Researcher: Which surface of the target does this minibinder cover? The target is the chromosome segregation and condensation protein ScpB, from Roseobacteraceae.

Target sequence: MAKDRSDPELDRELADLPPELRWREWMRRIEAVLFASAAPVPRDDLARVVGQGVSIDLLVEDLSADLERRAFEIAQVAGGWIFRTLPAYAPAIRAAADVGNQLLDLSEFDVAVLAAIAYHQPITRDGLKDIFGKEISRDLIGRLHARDLIGTVSLST

Starting binder: MDEDVIEINPEAFDFEELIKGAYELFKEIEEAIGEEEAEELYKEIEDLEKELEHLEKNGGNKKEFIAALFQILAVFIKLLALYNIYIASKRNQ

Predicted complex (target, then binder):
């Protein structure tokens, strides 16, 4: 049950590369190991793919700087390092997985319109226009209707 | 030519999932707001959860469930507003 072997074929030292290219290759190895792992990667595991005595902390710091403007970051937790999506993108991830709360894809204004409907129903689009001081777009109403959160009924007189 | 009348479809809402979503969104903003503000907001979600459990246990009517839905939506408006502020704060710093 032990995964204790290292790959004896891996050239950890990269002595044939200039120092700058060596450092970059070590960064890429750490990136690949983190990318392939579903769990935090301990320091010892990362150390196996880079040169002996090389600072894992400095490599991760430089890798983190390279990840600026990505949708994910490196987090250090109790078990080591892991890639984690930025909190700002959690709603998008839930929407793509087609799971989670019915309201997570709706804007603050979309939810406000839904709340106004709940409070004032039965209501027309003109009624909503009066409340919000502007016309409520067909796209917004369509989004609520497509999610089955509202219904529309034509009234005959 | 008839007017379209818009109403909530109460059967489409899963109140348990709505409360779960409120807690999840709260968790995302909890560290970005002050400790007192976080505690008050958590209590607000908790009170709504208890109110919904009470309505379900005692057989609340349609009007009571729609009123509870309105309260949940109001909490979501607050949570989303705070979430947007959190994102704007990160952009500026």
């Amino acid at each position: 049950m032990a995964k204790d072997r290292s790959d004896p074929e891996l050239d950890r030292e990269l002595a044939d590369l200039p120092p700058e290219l060596r450092w970059r290759e070590w960064m890429r190895r750490i990136e690949a190991v983190l990318f392939a792992s579903a769990a935090p990667v301990p320091r010892d595991d990362l150390a196996r793919v880079v040169g002996q005595g090389v600072s894992i902390d400095l490599l991760v710091e430089d890798l983190s700087a390279d990840l600026e403007r990505r949708a994910f970051e490196i987090a250090q937790v109790a078990g080591g390092w892991i890639f984690r999506t930025l909190p700002a993108y959690a709603p998008a991830i839930r929407a793509a997985a087609d799971v989670g709360n019915q309201l997570l894809d709706l804007s603050e204004f979309d939810v406000a319109v839904l709340a106004a409907i709940a409070y004032h129903q039965p209501i027309t689009r003109d009624g909503l226009k009066d409340i919000f001081g502007k016309e409520i777009s067909r796209d917004l109403i369509g989004r609520l209707h497509a999610r089955d959160l509202i219904g529309t009924v034509s009234l005959s007189t | 030519m008839d007017e379209d009348v818009i109403e909530i479809n109460p059967e489409a809402f899963d109140f348990e999932e709505l409360i779960k979503g409120a807690y999840e969104l709260f968790k995302e903003i909890e560290e970005a707001i002050g400790e007192e503000e976080a505690e008050e907001l958590y209590k607000e979600i908790e009170d709504l959860e208890k109110e919904l459990e009470h309505l379900e246990k005692n057989g609340g009517n349609k009007k009571e469930f729609i009123a509870a839905l309105f309260q949940i939506l109001a909490v979501f408006i607050k949570l989303l507003a705070l979430y947007n502020i959190y994102i704007a704060s990160k952009r500026n710093q």

Modeller: A binder strand pairs with the target's backbone around I123 and G151 to V153, while a binder helix covers the target's L103 and its helix from E108 to Y119. Every structure and outcome here is computed, and none comes from an experiment.

Researcher: Compare the candidate carrying D2A and I8P with the starting design: which binds more tightly?

Modeller: The starting design is predicted to, by far. Binder D2 only grazes the target, whereas I8 nestles against target L114, I117 and A118 and makes a backbone hydrogen bond to Q121. Proline lacks an amide hydrogen and distorts strands, so I8P is the likelier cause.

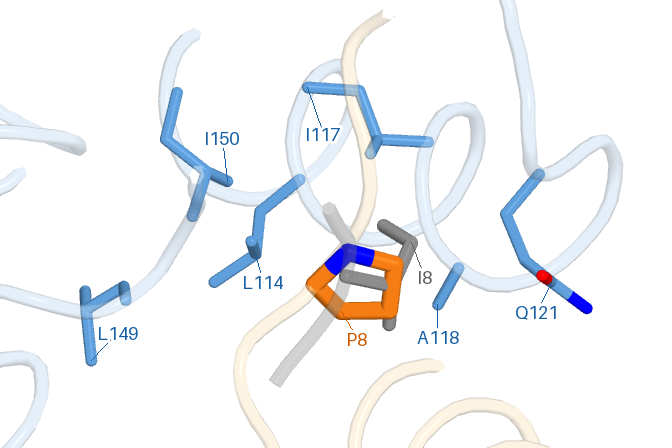
I8P beside target L114, A118 and Q121, with the old side chain gray, the new orange and the target blue. These views use one predicted model apiece and draw its polar contacts as dashes; the description keeps to bonds found in a majority of the models.

Researcher: Is binding better after I6F and E7V?

Modeller: Predicted binding is about unchanged, so neither is kept. Binder F6 trades target I123 and I150 for neighbours including R125, L128 and I141, and both positions keep their backbone pairing. Binder A12 and I66 lose contacts, perhaps offsetting any gain.

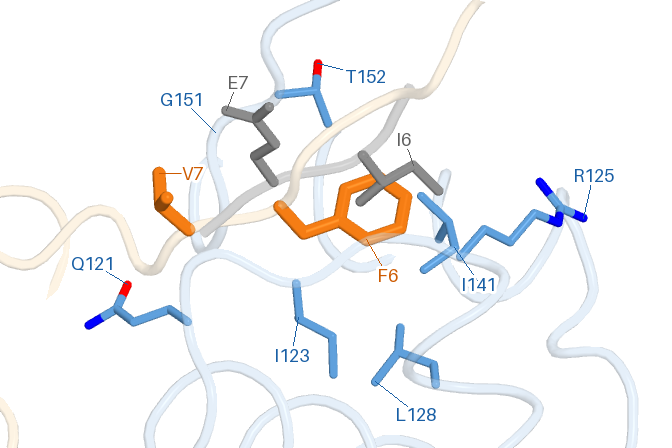
I6F and E7V near target Q121, L128 and I141.

Researcher: Do E7Q and F13L damage the interface?

Modeller: Yes, predicted binding suffers badly, with no reliable placement of the binder. Glutamine should preserve E7's backbone bond to target G151, so I suspect F13L, which shrinks the side chain touching target L114 and L149. The pair leaves that uncertain.

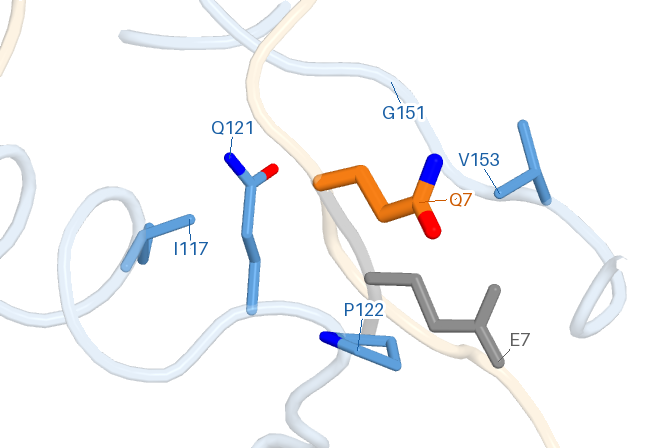
E7Q near target Q121 and G151.

Researcher: Which binds more tightly, the I8K candidate or the incumbent?

Modeller: The incumbent, by a wide predicted margin. Lysine brings a charge where isoleucine meets target L114, I117 and A118, a nonpolar patch that probably cannot compensate for burying it.

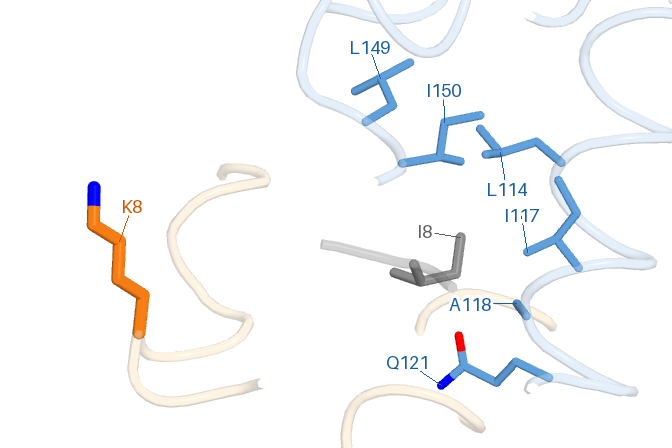
I8K, overlaid on the earlier pose, near target L114, I117 and A118.

Researcher: Do L18F and F76V improve binding?

Modeller: No, it is predicted to be far worse. Binder L18 and F76 both touch target L103. Enlarging one and shrinking the other may spoil that fit, though I cannot apportion the blame.

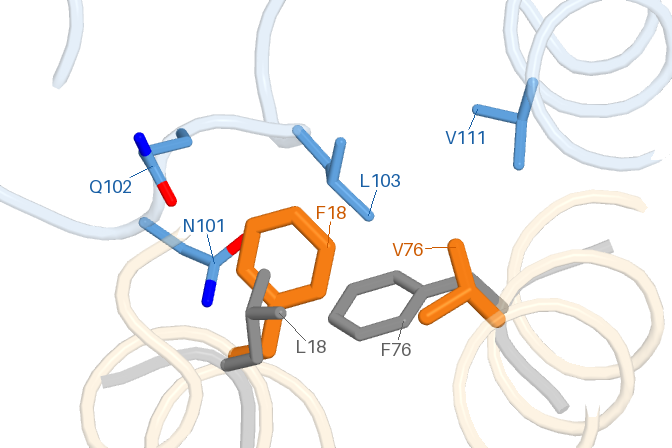
L18F and F76V, overlaid on the earlier pose, around target L103.

Researcher: Does I6F with L18E harm the interface?

Modeller: No, it likely benefits binding, and this becomes the incumbent. Binder F6 again reaches target L128 and I141. Where L18 simply touched target L103, E18 also hydrogen bonds to N101 and the backbone of Q102 and L103. A carboxylate suits exposed loop amides, but both mutations could contribute.

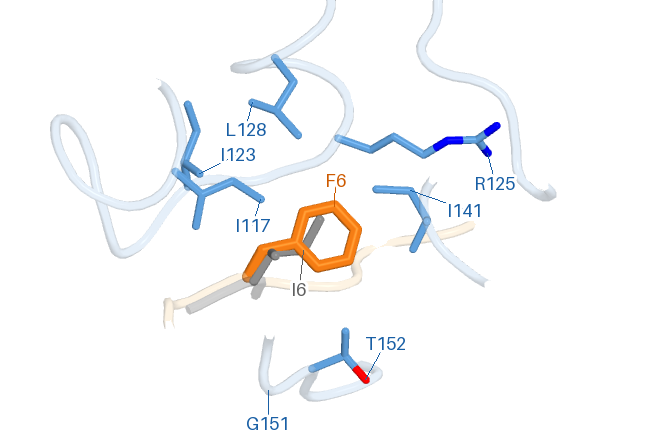
I6F near target R125, L128 and I141, with the old binder overlaid on the new pose.

Researcher: How does D14N compare with the incumbent?

Modeller: It is predicted to bind more tightly and is kept. Binder D14 lay against target R94, whereas N14 touches V99 and hydrogen bonds to its backbone. Asparagine can donate a hydrogen bond, unlike charged aspartate, which plausibly explains the gain.

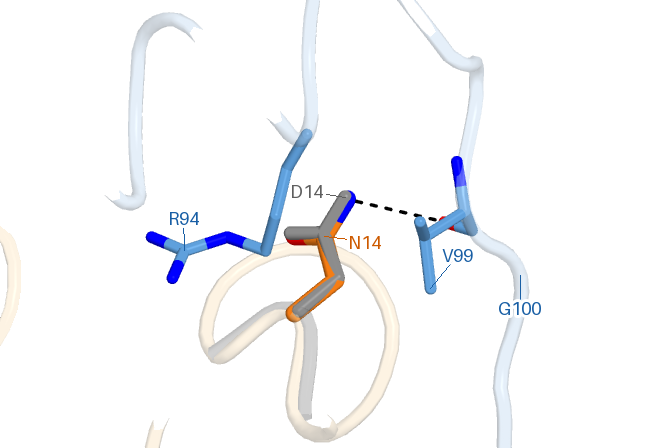
D14N near target R94 and V99.

Researcher: Is binding better after E7P and L80I?

Modeller: No, the prediction is far worse, with no dependable complex. Proline probably disrupts binder E7's backbone pairing with target G151. Isoleucine's branching could also disturb the fit of binder L80 against target E108 and V111.

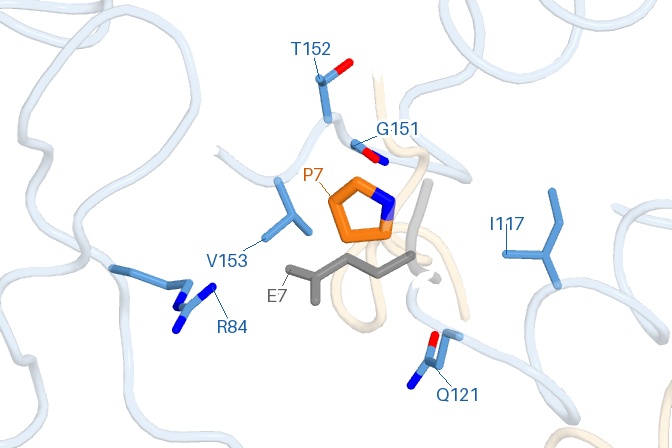
E7P, overlaid on the earlier pose, near target G151 and V153.

Researcher: Does F76L damage the interface?

Modeller: Yes, severely in the prediction. Binder F76 rests against target L103 and L104, and leucine, though hydrophobic, seems too small to replace the ring. That makes F76V a plausible cause of the earlier loss.

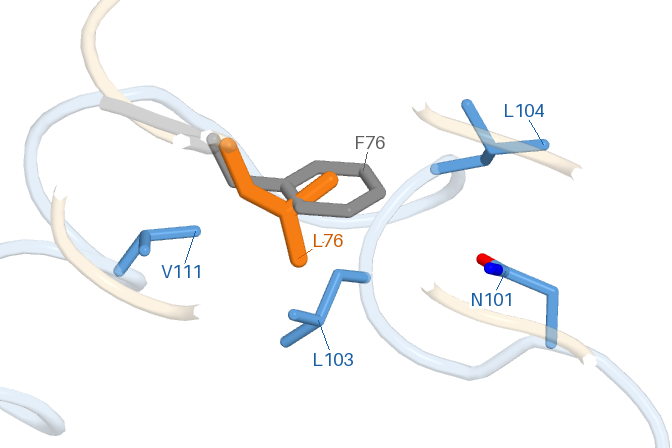
F76L, overlaid on the earlier pose, near target L103 and L104.

Researcher: Which is tighter, the candidate with V5Y and K62R or the incumbent?

Modeller: The candidate is predicted to be, and both mutations carry forward. Binder Y5 keeps valine's contacts with target P122, I123 and L155 and adds T124. R62 reaches target P87, whereas lysine had no lasting contact, although it approaches the similarly charged target R84. Either added contact could help.

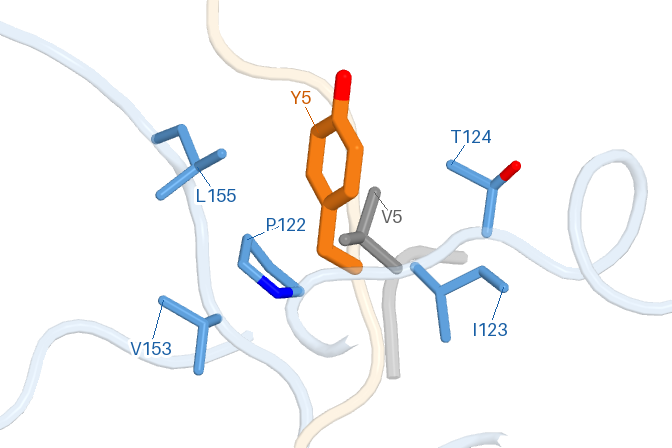
V5Y near target P122, T124 and L155.

Researcher: Do E11P and G21E improve binding?

Modeller: No, predicted binding drops sharply. Binder E11 touches target A90, and G21 just brushes N101 and L104. Proline may strain the binder's loop, or glutamate may crowd the space glycine leaves.

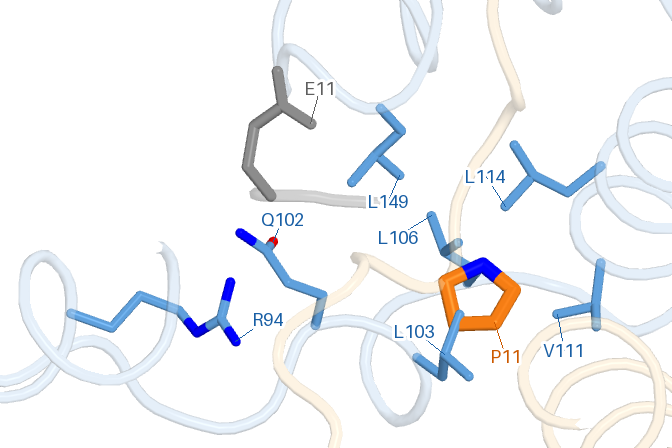
E11P, overlaid on the earlier pose, near target R94 and L149.

Researcher: Does F6I hurt the interface?

Modeller: No, binding likely holds, and the incumbent keeps F6. Isoleucine gives up contacts including target L128 and I141 but regains I123 and retains the backbone pairing. This suggests L18E supplied most of the earlier improvement.

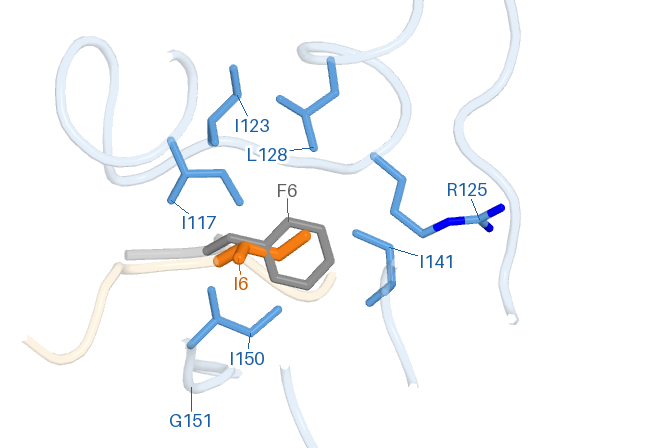
F6I near target I117, I123 and I141.

Researcher: How does F6L with L80Q compare with the incumbent?

Modeller: The incumbent is predicted to bind far more tightly. Binder position 6, beside target I117, accepts phenylalanine or isoleucine, so I suspect the polar glutamine replacing L80 beside target E108. Leucine could still fit position 6 poorly.

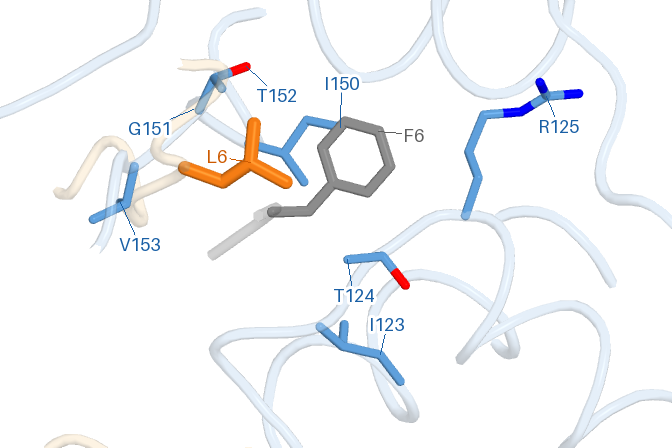
F6L, overlaid on the earlier pose, near target I123 and I150.

Researcher: Is binding better after F70H and I77V?

Modeller: Yes, it is predicted to be, and both are kept. Binder H70 stays against target A115 and Y119 but loses A118, while V77 touches V111 and A112 just as isoleucine did. Smaller side chains may seat the helix more comfortably, but the contacts do not explain the gain.

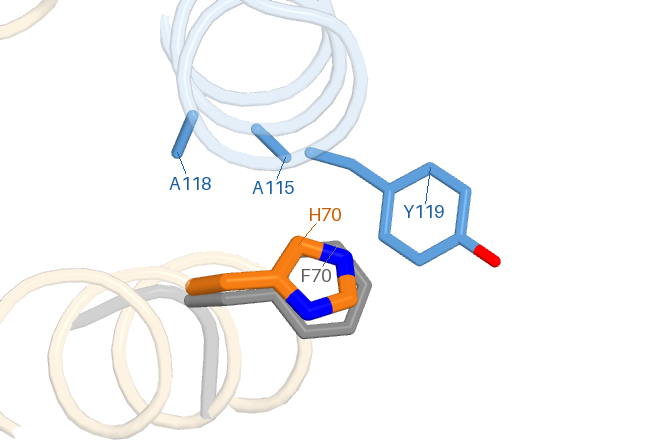
F70H near target A115, A118 and Y119.

Researcher: Do R62Y and F76A damage the interface?

Modeller: Yes, predicted binding falls steeply. Alanine removes the ring covering target L103 and L104, and since even F76L is so costly, that probably suffices. It masks any effect of replacing binder R62 near target R84 and P87.

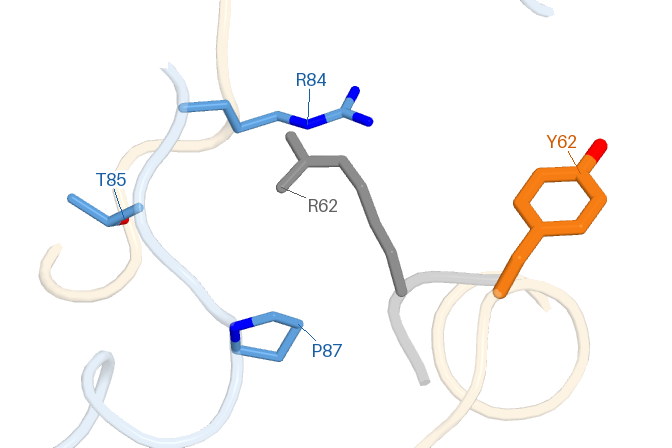
R62Y, overlaid on the earlier pose, near target R84 and P87.

Researcher: Which binds more tightly, the candidate with E7I and N14L or the incumbent?

Modeller: The incumbent is predicted to. Binder I7 keeps its backbone pairing and gains contacts including target P122 and V153. L14 touches target P91 and R94 but loses asparagine's hydrogen bond to V99, which is the likelier cost.

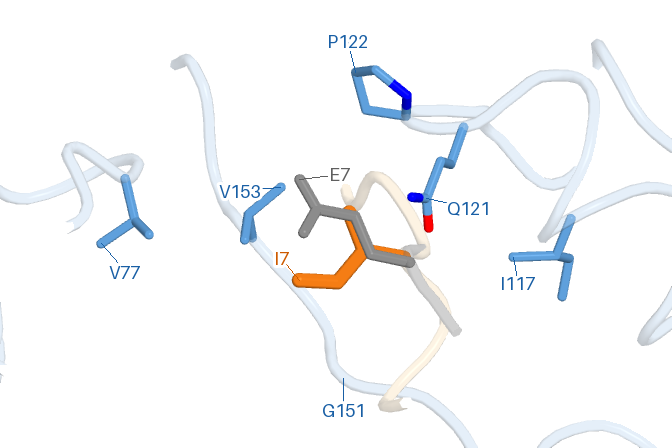
E7I near target Q121, P122 and V153.

Researcher: Which design comes out best overall?

Modeller: The one carrying V5Y, I6F, D14N, L18E, K62R, F70H and I77V, which is predicted to bind far better than the start.

Final binder: MDEDYFEINPEAFNFEEEIKGAYELFKEIEEAIGEEEAEELYKEIEDLEKELEHLEKNGGNRKEFIAALHQILAVFVKLLALYNIYIASKRNQ

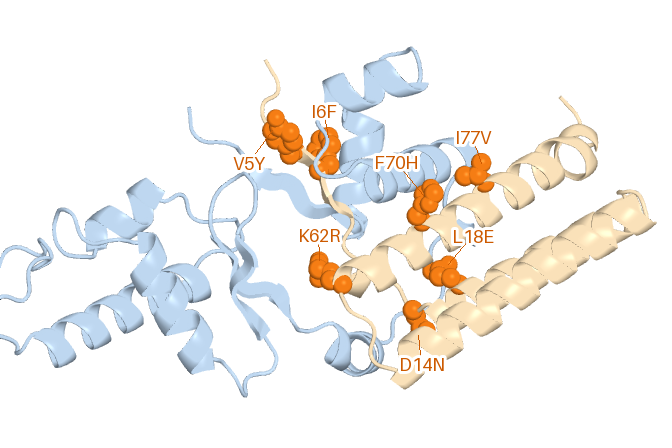
The final complex, with the target pale blue, the binder pale orange and the changed side chains as orange spheres.

Researcher: What does this target want from a binder?

Modeller: The predictions favor an intact strand through binder positions 5 to 8, paired with the target's backbone. Position 6 takes phenylalanine or isoleucine, and position 8 suits a hydrophobic side chain facing target L114 and A118. Binder F76 should keep its ring against target L103 and L104. F13 and L80 are prudent to retain too, though they only change alongside other mutations.

Along the target's loop from V99 to L103, the predictions favor hydrogen bonding, from asparagine at binder position 14 and probably glutamate at 18. Y5 with R62, and H70 with V77, are supported only as pairs. Avoid proline in the strand, lysine at position 8 and smaller side chains at position 76.